Client: The target is a cytosolic fatty-acid binding protein from Elasmobranchii: MAFNGKYELESQENFEPLMKALGLSDNIIEKYKDLSNVIELTQNGNSFQATYNYGSKAITNDFTIGQESEFLSFTGHRVKALAKLEGENKLVITMDGLTATMDLSGDKIIETMSNGEITAKKIWKRI

The starting nanobody, numbered sequentially, is: DVQLQASGGGSVQAGGSLRLSCVASQNVDTFLIIGWYRQVPGSQRERVALIYKGEPHYAGSVEGRFTISRDNAKNSIYLQMNNLKPEDSAVYYCRARDFKVYWGQGTQVTVSS

Computed backbone of the complex, before any changes:
């Protein structure tokens, strides 16, 4: 499946401004910035498993296209999310106040997260 | 802070072998990813081999010829490079990652025809 793989974080931008705009304290932001260093994606049809690895810790979220799911965030909060698949190569995930996209391009995934005003971006490279 | 010391570079003829070593200032299993990159002048550094969750991963151009391994007691990883080709000539870098990226100094590998 097209998204299957292990991806290492290559670059990122605007994570801290977006987190501030979402109301996270400076202490929380400093603790959690750059925490997601590897993602492991498994796709079986419309069912996805995403595991974010932060050194010795990992967070795994399962979701199915078109079905509302509950995601565990890096801060330990649970948020409702709805995922759509645009074509075969782009995930669009909507949450309360946020839109995230994952766009598969070659050996990379371009991830964005936006509150409509500030867009954070991460580039992931296939291991 | 984390320090990585790479060694073992040199000159060999095509078909030869070299073994690179990288000594870390801490146990190599404490990194999420540790491995080797290489760079030819004028190009970006490219991934050669790495260890993630104990499993080796290789660039397609070196698979079957290069072997990455580790020795936790010596805080070290190694790159055994067999059947070397002129296109393997590069500066090789040891690289580790947890939530930061750490680079070692490069070691030159030169493979002559």
């Amino acid at each position: 499946m097209a998204f299957n793989g292990k991806y290492e974080l290559e670059s990122q931008e605007n994570f801290e401004p977006l987190m501030k705009a979402l109301g996270l304290s400076d202490n929380i932001i400093e603790k959690y910035k750059d925490l997601s260093n590897v993602i492991e994606l498994t796709q079986n049809g419309n069912s996805f498993q995403a595991t974010y690895n932060y050194g010795s810790k990992a967070i795994t979220n399962d979701f199915t296209i078109g079905q509302e799911s509950e995601f565990l965030s890096f801060t330990g909060h649970r948020v409702k999310a709805l995922a759509k698949l645009e074509g075969e190569n782009k995930l669009v995930i909507t949450m309360d106040g946020l839109t995230a996209t994952m766009d598969l391009s070659g050996d990379k995934i371009i991830e964005t997260m936006s509150n409509g005003e500030i867009t954070a971006k991460k580039i992931w490279k296939r291991i | 802070d984390v320090q990585l010391q790479a060694s073992g570079g040199g000159s060999v003829q095509a078909g030869g072998s070299l073994r690179l070593s990288c000594v870390a200032s801490q146990n190599v299993d404490t990194f999420l990813i540790i491995g080797w990159y290489r760079q030819v002048p004028g190009s970006q550094r490219e991934r050669v081999a790495l260890i993630y969750k104990g499993e080796p991963h290789y660039a397609g151009s070196v698979e079957g010829r290069f072997t990455i391994s580790r020795d936790n007691a010596k805080n070290s990883i190694y790159l055994q490079m067999n059947n070397l080709k002129p296109e393997d000539s590069a500066v090789y870098y040891c690289r580790a990652r947890d939530f930061k990226v750490y680079w070692g100094q490069g070691t030159q590998v030169t493979v002559s025809s």

Consultant: All the structures and binding outcomes here come from computation, and none is measured.

Client: The first round is Asp98Asn+Phe99Gly, in CDR3. The backbone of Asp98 hydrogen-bonds to target Asn37, while Phe99 grazes target Asp34 and Asn37. How does the variant fare?

Consultant: It is predicted to fare far better, and becomes the baseline. Gly99 now supplies the backbone bond, and Asn98 only brushes target Asn37 and Gly55. Glycine's flexibility may help the loop settle, but neither mutation can be credited alone.

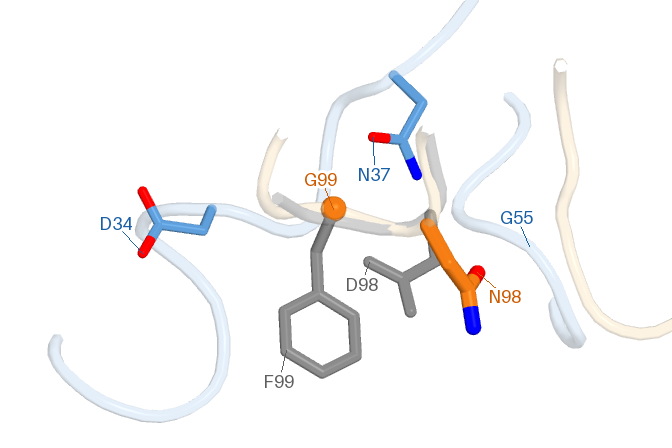
Asp98Asn+Phe99Gly near target Asp34, Asn37 and Gly55, with old side chains gray, new ones orange and target residues blue. In every panel, a dashed line is a polar contact in that particular model; the text counts only contacts that most of the models share.

Client: Lys53, in CDR2, forms a salt bridge with target Glu40. Does Lys53Met hold the target more firmly?

Consultant: No, less firmly in the model. Methionine merely grazes target Asn53. It has similar reach but no charge, so the lost bridge probably explains the decline.

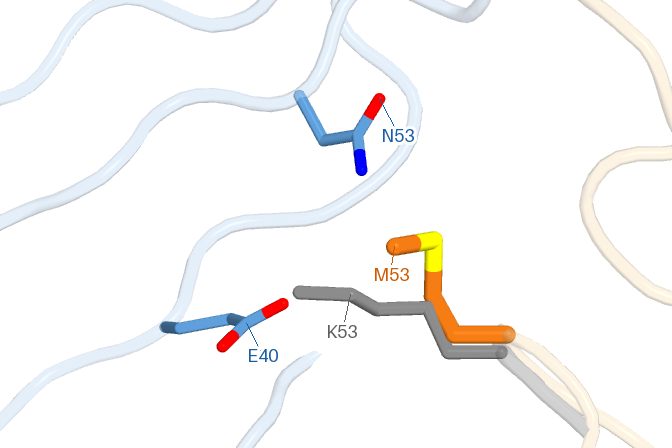
Lys53Met beside target Glu40 and Asn53.

Client: In CDR1, Leu32 rests against target Asn37, Val38 and Asn53, and Ile33 against target Glu8 and Val38. Is Leu32Phe+Ile33Val worth keeping?

Consultant: No, predicted binding declines sharply, and the nanobody has no reliable placement. The ring may crowd the surface, or the shorter valine may leave a gap.

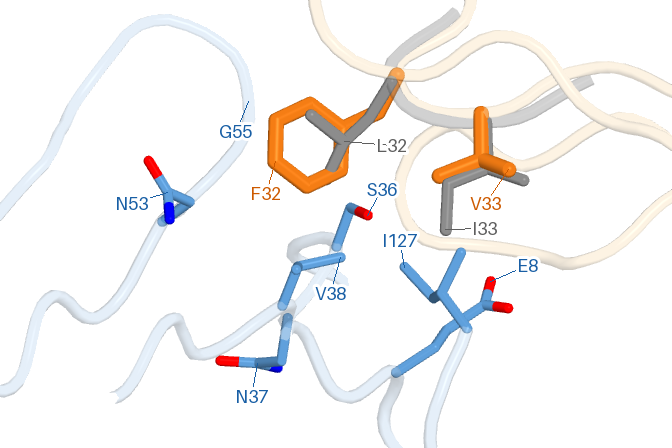
Leu32Phe+Ile33Val near target Glu8, Asn37, Val38 and Asn53.

Client: Glu55 in CDR2 pairs with target Lys6, and Arg95 in CDR3 with target Glu8. What should Glu55Lys+Arg95Thr do?

Consultant: Much weaker engagement is predicted. Neither new residue keeps a lasting contact, and binder Leu32 and Arg97 let go of target Asn37. Binder Tyr37 gains a hydrogen bond to Glu8, apparently poor compensation for the broken charge pairs.

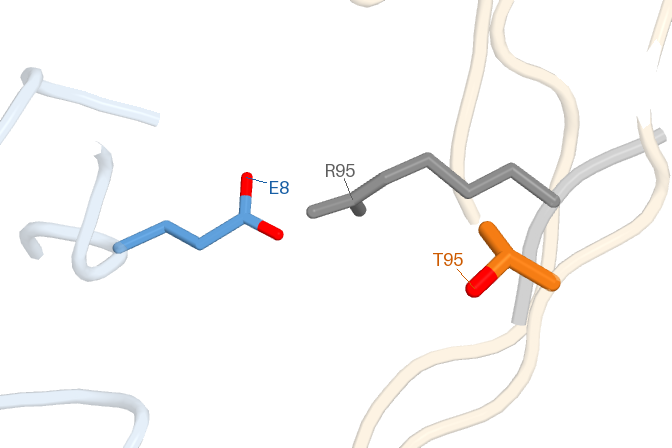
Arg95Thr beside target Glu8.

Client: Asn98 brushes target Asn37 and Gly55, and Gly99 bonds to Asn37 through its backbone. How does Asn98Leu+Gly99Phe compare with the baseline?

Consultant: It is predicted to fare far worse, with no dependable binding position. This stretch of loop may suit small or polar residues better than bulky hydrophobic ones.

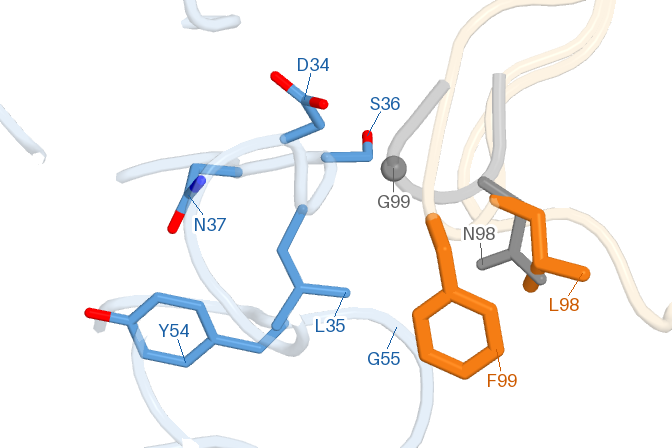
Asn98Leu+Gly99Phe near target Asp34, Asn37 and Gly55.

Client: Leu32 lies against target Asn37, Val38 and Asn53. Would Leu32Glu tighten the hold?

Consultant: No, the modelled hold is looser. Glutamate only skims those residues, probably because its charge prefers water to this uncharged patch.

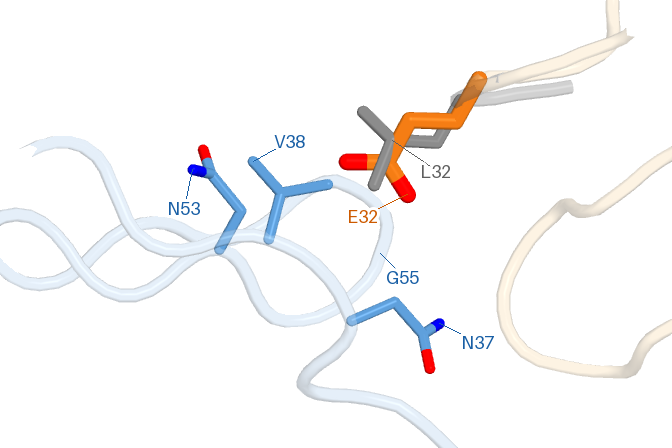
Leu32Glu beside target Asn37, Val38 and Asn53.

Client: Tyr52, in CDR2, nestles against target Lys6, Val38, Glu40 and Ile127, and hydrogen-bonds to target Glu40 and Asn53. Is Tyr52Phe worth adopting?

Consultant: No, predicted binding declines. The ring still meets Lys6, Val38 and Glu40, but the hydrogen bonds and Ile127 contact disappear. The hydroxyl likely helps anchor it.

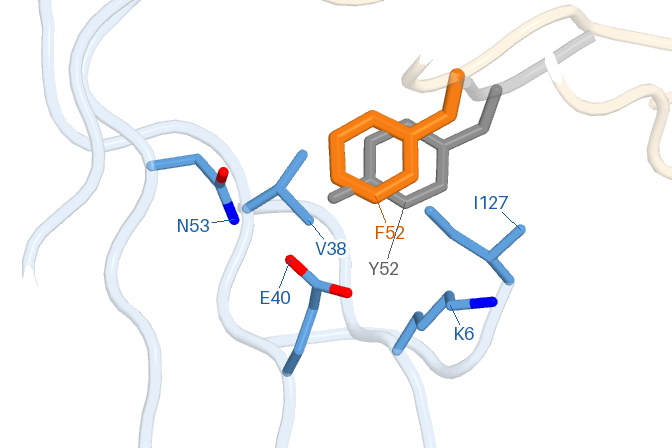
Tyr52Phe among target Lys6, Val38, Glu40, Asn53 and Ile127.

Client: Neither Asp29 in CDR1 nor Gly54 in CDR2 touches the target consistently. What do you expect from Asp29Ser+Gly54Asp?

Consultant: Stronger engagement is predicted, so both join the baseline. The new residues make no lasting contact either, which leaves the gain unexplained.

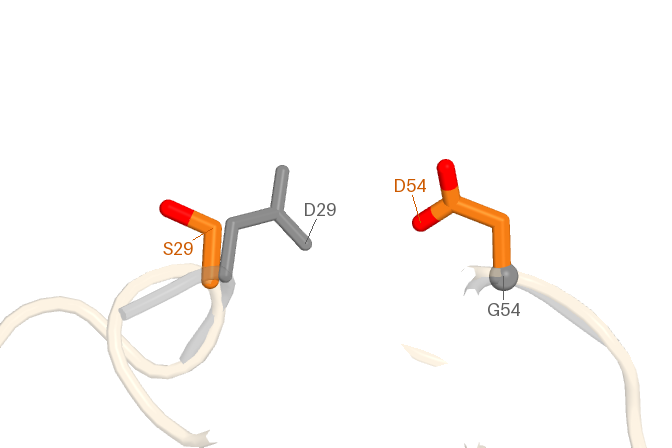
Asp29Ser+Gly54Asp, with no target residue close enough to draw.

Client: Leu32 now sits against target Asn37 and Asn53. How does Leu32Val fare?

Consultant: Better in the predictions, and it is carried forward. Valine keeps the Asn37 contact. Binder Arg97 trades its hydrogen bond to Asn37 for packing there, and bonds to the backbone of target Ser36. A more compact side chain may let the neighboring loop sit better.

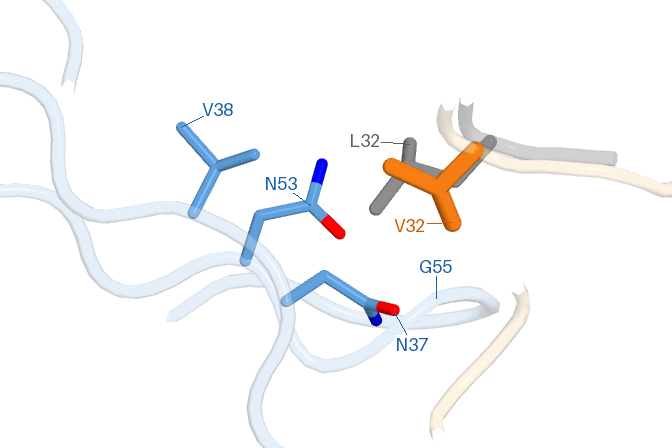
Leu32Val near target Asn37, Val38 and Asn53.

Client: Ile33 touches target Glu8 and Val38. Arg97, in CDR3, lies along target Glu8, Leu9 and Asn37, forms a salt bridge with Glu8, and bonds to the backbone of target Leu9 and Ser36. Does Ile33Leu+Arg97Tyr bind more firmly?

Consultant: No, far less firmly in the model. Leu33 loses Val38, while Tyr97 meets only Ser36 and Asn37, bonding to the latter's backbone. Binder Leu50 and Tyr52 also leave target Ile127. The missing salt bridge is a plausible cause, though either mutation could contribute.

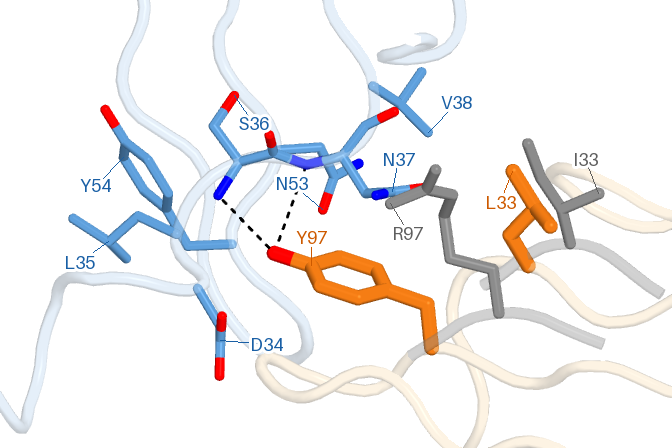
Ile33Leu+Arg97Tyr near target Ser36, Asn37 and Val38.

Client: Would Ile33Ser alone be worth keeping, given that Ile33 sits against target Glu8 and Val38?

Consultant: No, predicted binding drops steeply, and the placement becomes uncertain. Serine is probably too small and polar to cover Val38.

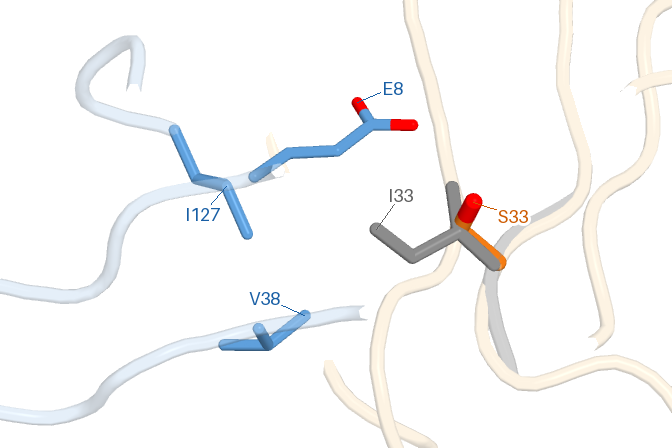
Ile33Ser, laid onto the earlier design's pose, near target Glu8, Val38 and Ile127.

Client: Leu50, in CDR2, touches target Ile127, and Arg97 links target Glu8 with the nearby backbone. What follows from Leu50Tyr+Arg97Leu?

Consultant: Probably much weaker engagement, with no trustworthy modelled arrangement. Leucine cannot supply arginine's charge or side-chain hydrogen bonds, and tyrosine may crowd Ile127.

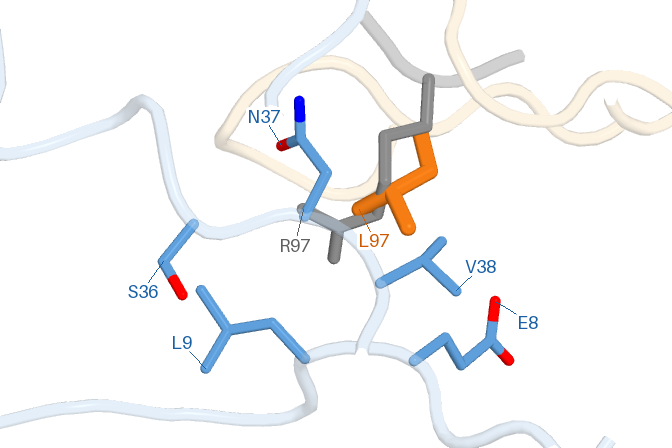
Arg97Leu near target Glu8, Leu9, Ser36 and Asn37.

Client: Arg95 pairs with target Glu8, while Lys100, also in CDR3, grazes target Asp34. How does Arg95Asn+Lys100Asp fare?

Consultant: Far worse in the predictions, without a convincing docked position. Both mutations remove positive charge near acidic target residues, which probably weakens the attraction.

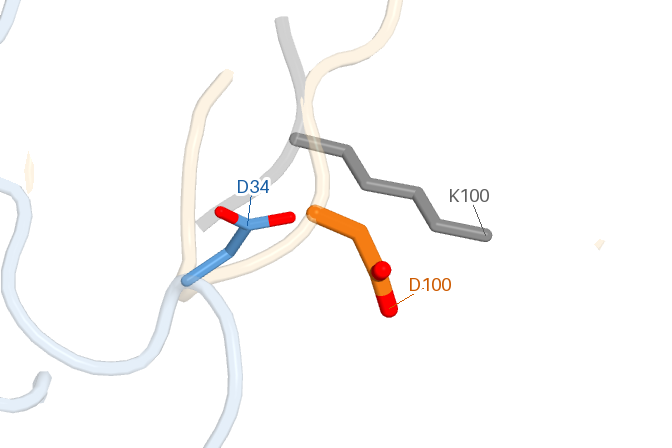
Lys100Asp beside target Asp34.

Client: Tyr52 contacts target Lys6, Val38, Glu40 and Ile127, with a hydrogen bond to Glu40. Does Tyr52Leu give a firmer grip?

Consultant: No, the computed grip is far weaker. Leucine reaches only Lys6 and Val38. Binder Glu55 gains a bridge to Lys6, but framework Arg47 loses its bridge to target Glu8, and binder Lys53 its bridge to Glu40. The tyrosine seems to keep its neighbors aligned.

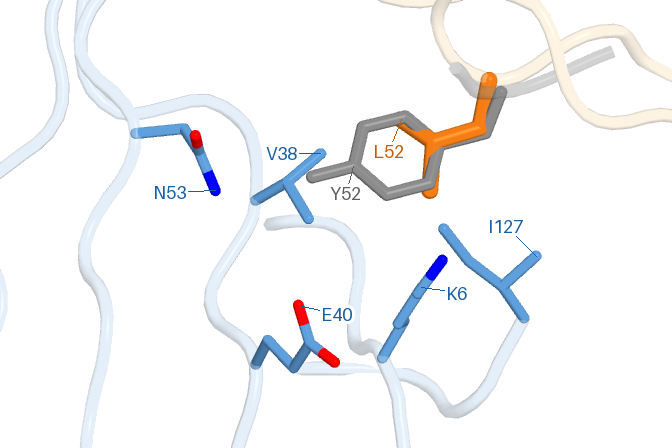
Tyr52Leu among target Lys6, Val38, Glu40 and Ile127.

Client: Lys53 pairs with target Glu40, and Arg97 with target Glu8 while touching Leu9, Ser36 and Asn37. Is Lys53Arg+Arg97Lys worth adopting?

Consultant: No, predicted binding falls sharply, although both salt bridges survive. Lys97 keeps the Leu9 backbone bond but loses Ser36 and Asn37. Arginine's broad, forked tip may matter beyond its charge, though Arg53 could share the blame.

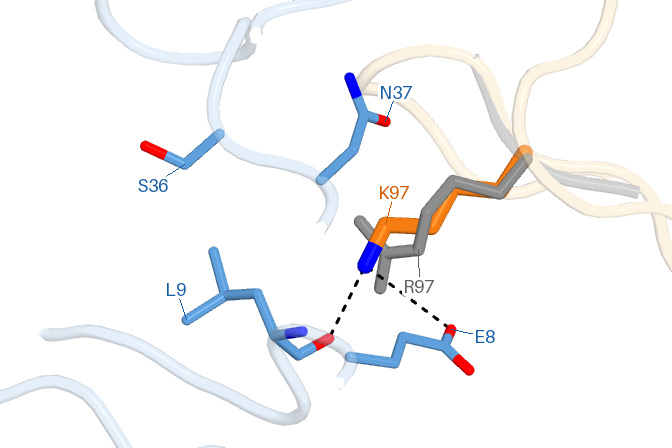
Arg97Lys near target Glu8, Leu9, Ser36 and Asn37.

Client: Val32 leans on target Asn37. What would Val32Ala do?

Consultant: Probably weaken engagement, the model suggests. Alanine still touches Asn37, but presumably fills the space less well.

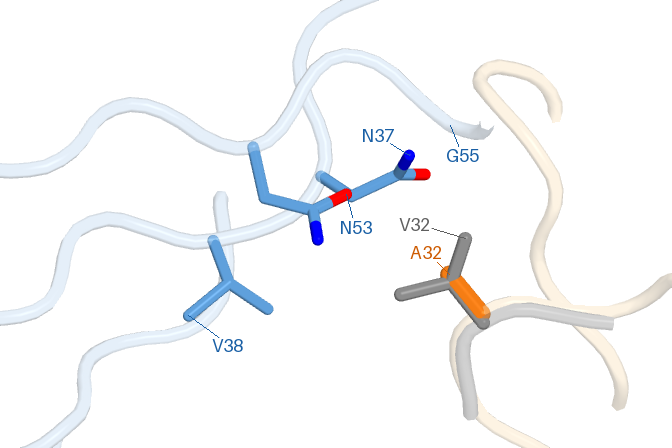
Val32Ala near target Asn37, Val38 and Asn53.

Client: Tyr52 spans target Lys6, Val38, Glu40 and Ile127, and His57, also in CDR2, touches Ile127. How does Tyr52Leu+His57Glu compare?

Consultant: It is predicted to fare far worse. Glu57 pairs with Lys6, but Leu52 again meets only Lys6 and Val38. Binder Arg47 and Lys53 lose their bridges, and Leu50 leaves Ile127. The new charge pair apparently cannot make up for the tyrosine.

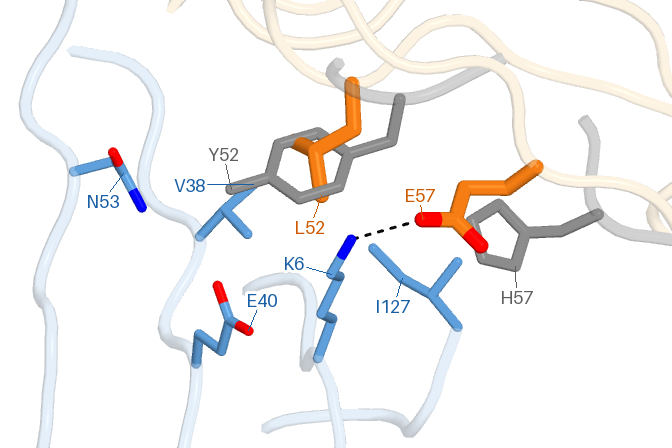
Tyr52Leu+His57Glu near target Lys6, Val38, Glu40 and Ile127.

Client: Arg97 engages target Glu8, Leu9, Ser36 and Asn37. Does Arg97Asn hold on more firmly?

Consultant: No, much less firmly in the predictions. Asparagine hydrogen-bonds to Glu8 and Ser36 but cannot form a salt bridge. Binder Arg47 also loses its Glu8 bridge, and Val32 and Gly99 release Asn37. Arginine's reach and charge likely organize this whole patch.

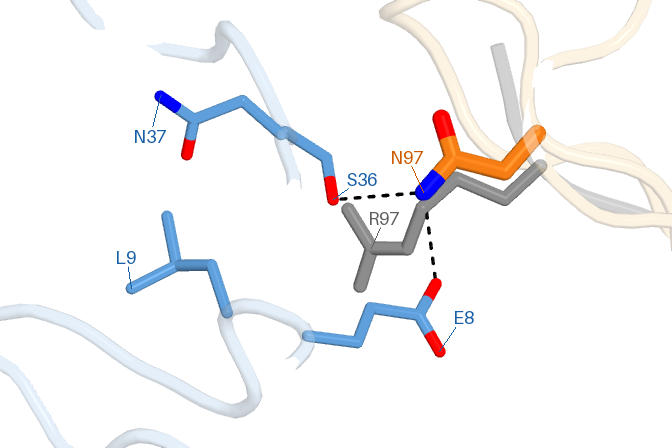
Arg97Asn near target Glu8, Leu9, Ser36 and Asn37.

Client: Val32 touches target Asn37, and Ile33 touches target Glu8 and Val38. Is Val32Ser+Ile33Gly worth keeping?

Consultant: No, predicted binding declines greatly, and no placement is reliable. Stripping this much nonpolar surface from CDR1 probably leaves too little to rest against the target.

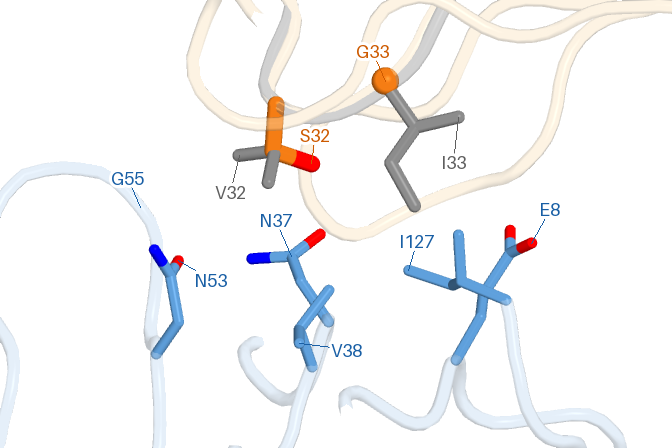
Val32Ser+Ile33Gly, laid onto the earlier design's pose, near target Glu8, Asn37 and Val38.

Client: Which design comes out best overall?

Consultant: The one carrying Asp29Ser+Leu32Val+Gly54Asp+Asp98Asn+Phe99Gly. It is predicted to bind far better than the start, with a confidently modelled interface.

Its sequence is: DVQLQASGGGSVQAGGSLRLSCVASQNVSTFVIIGWYRQVPGSQRERVALIYKDEPHYAGSVEGRFTISRDNAKNSIYLQMNNLKPEDSAVYYCRARNGKVYWGQGTQVTVSS

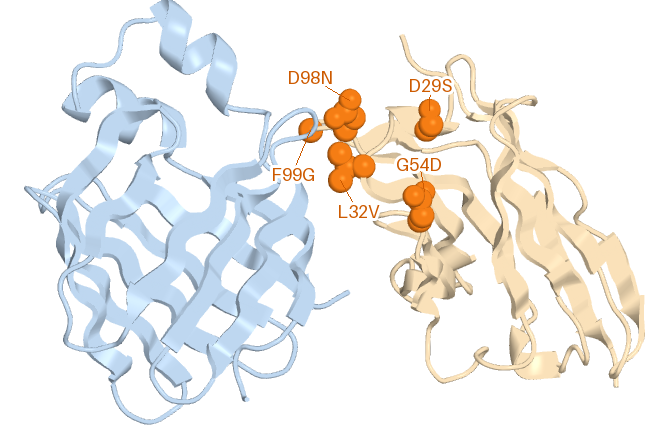
The final complex, with the target pale blue, the binder pale orange and side chains that differ from the start as orange spheres.

Client: What does this target want from a binder?

Consultant: The predictions favor positive charge facing its acidic strand residues: binder Arg47, Arg95 and Arg97 around target Glu8, and binder Lys53 at target Glu40. Position 97 does best with arginine, which also bonds to the target backbone at Leu9 and Ser36. Position 52 favors tyrosine, with a ring for packing and a hydroxyl for Glu40.

Mid-sized nonpolar side chains suit CDR1, with Val32 against target Asn37 and Ile33 against target Val38. Binder Leu50 and His57 cover target Ile127. Asn98 with Gly99 is favored as a pair, with the glycine backbone bonding to Asn37.

The predictions argue against removing those positive charges, replacing Tyr52 or Arg97, putting an acidic or very small residue at 32, shrinking Ile33, or placing bulky hydrophobic residues at both 98 and 99.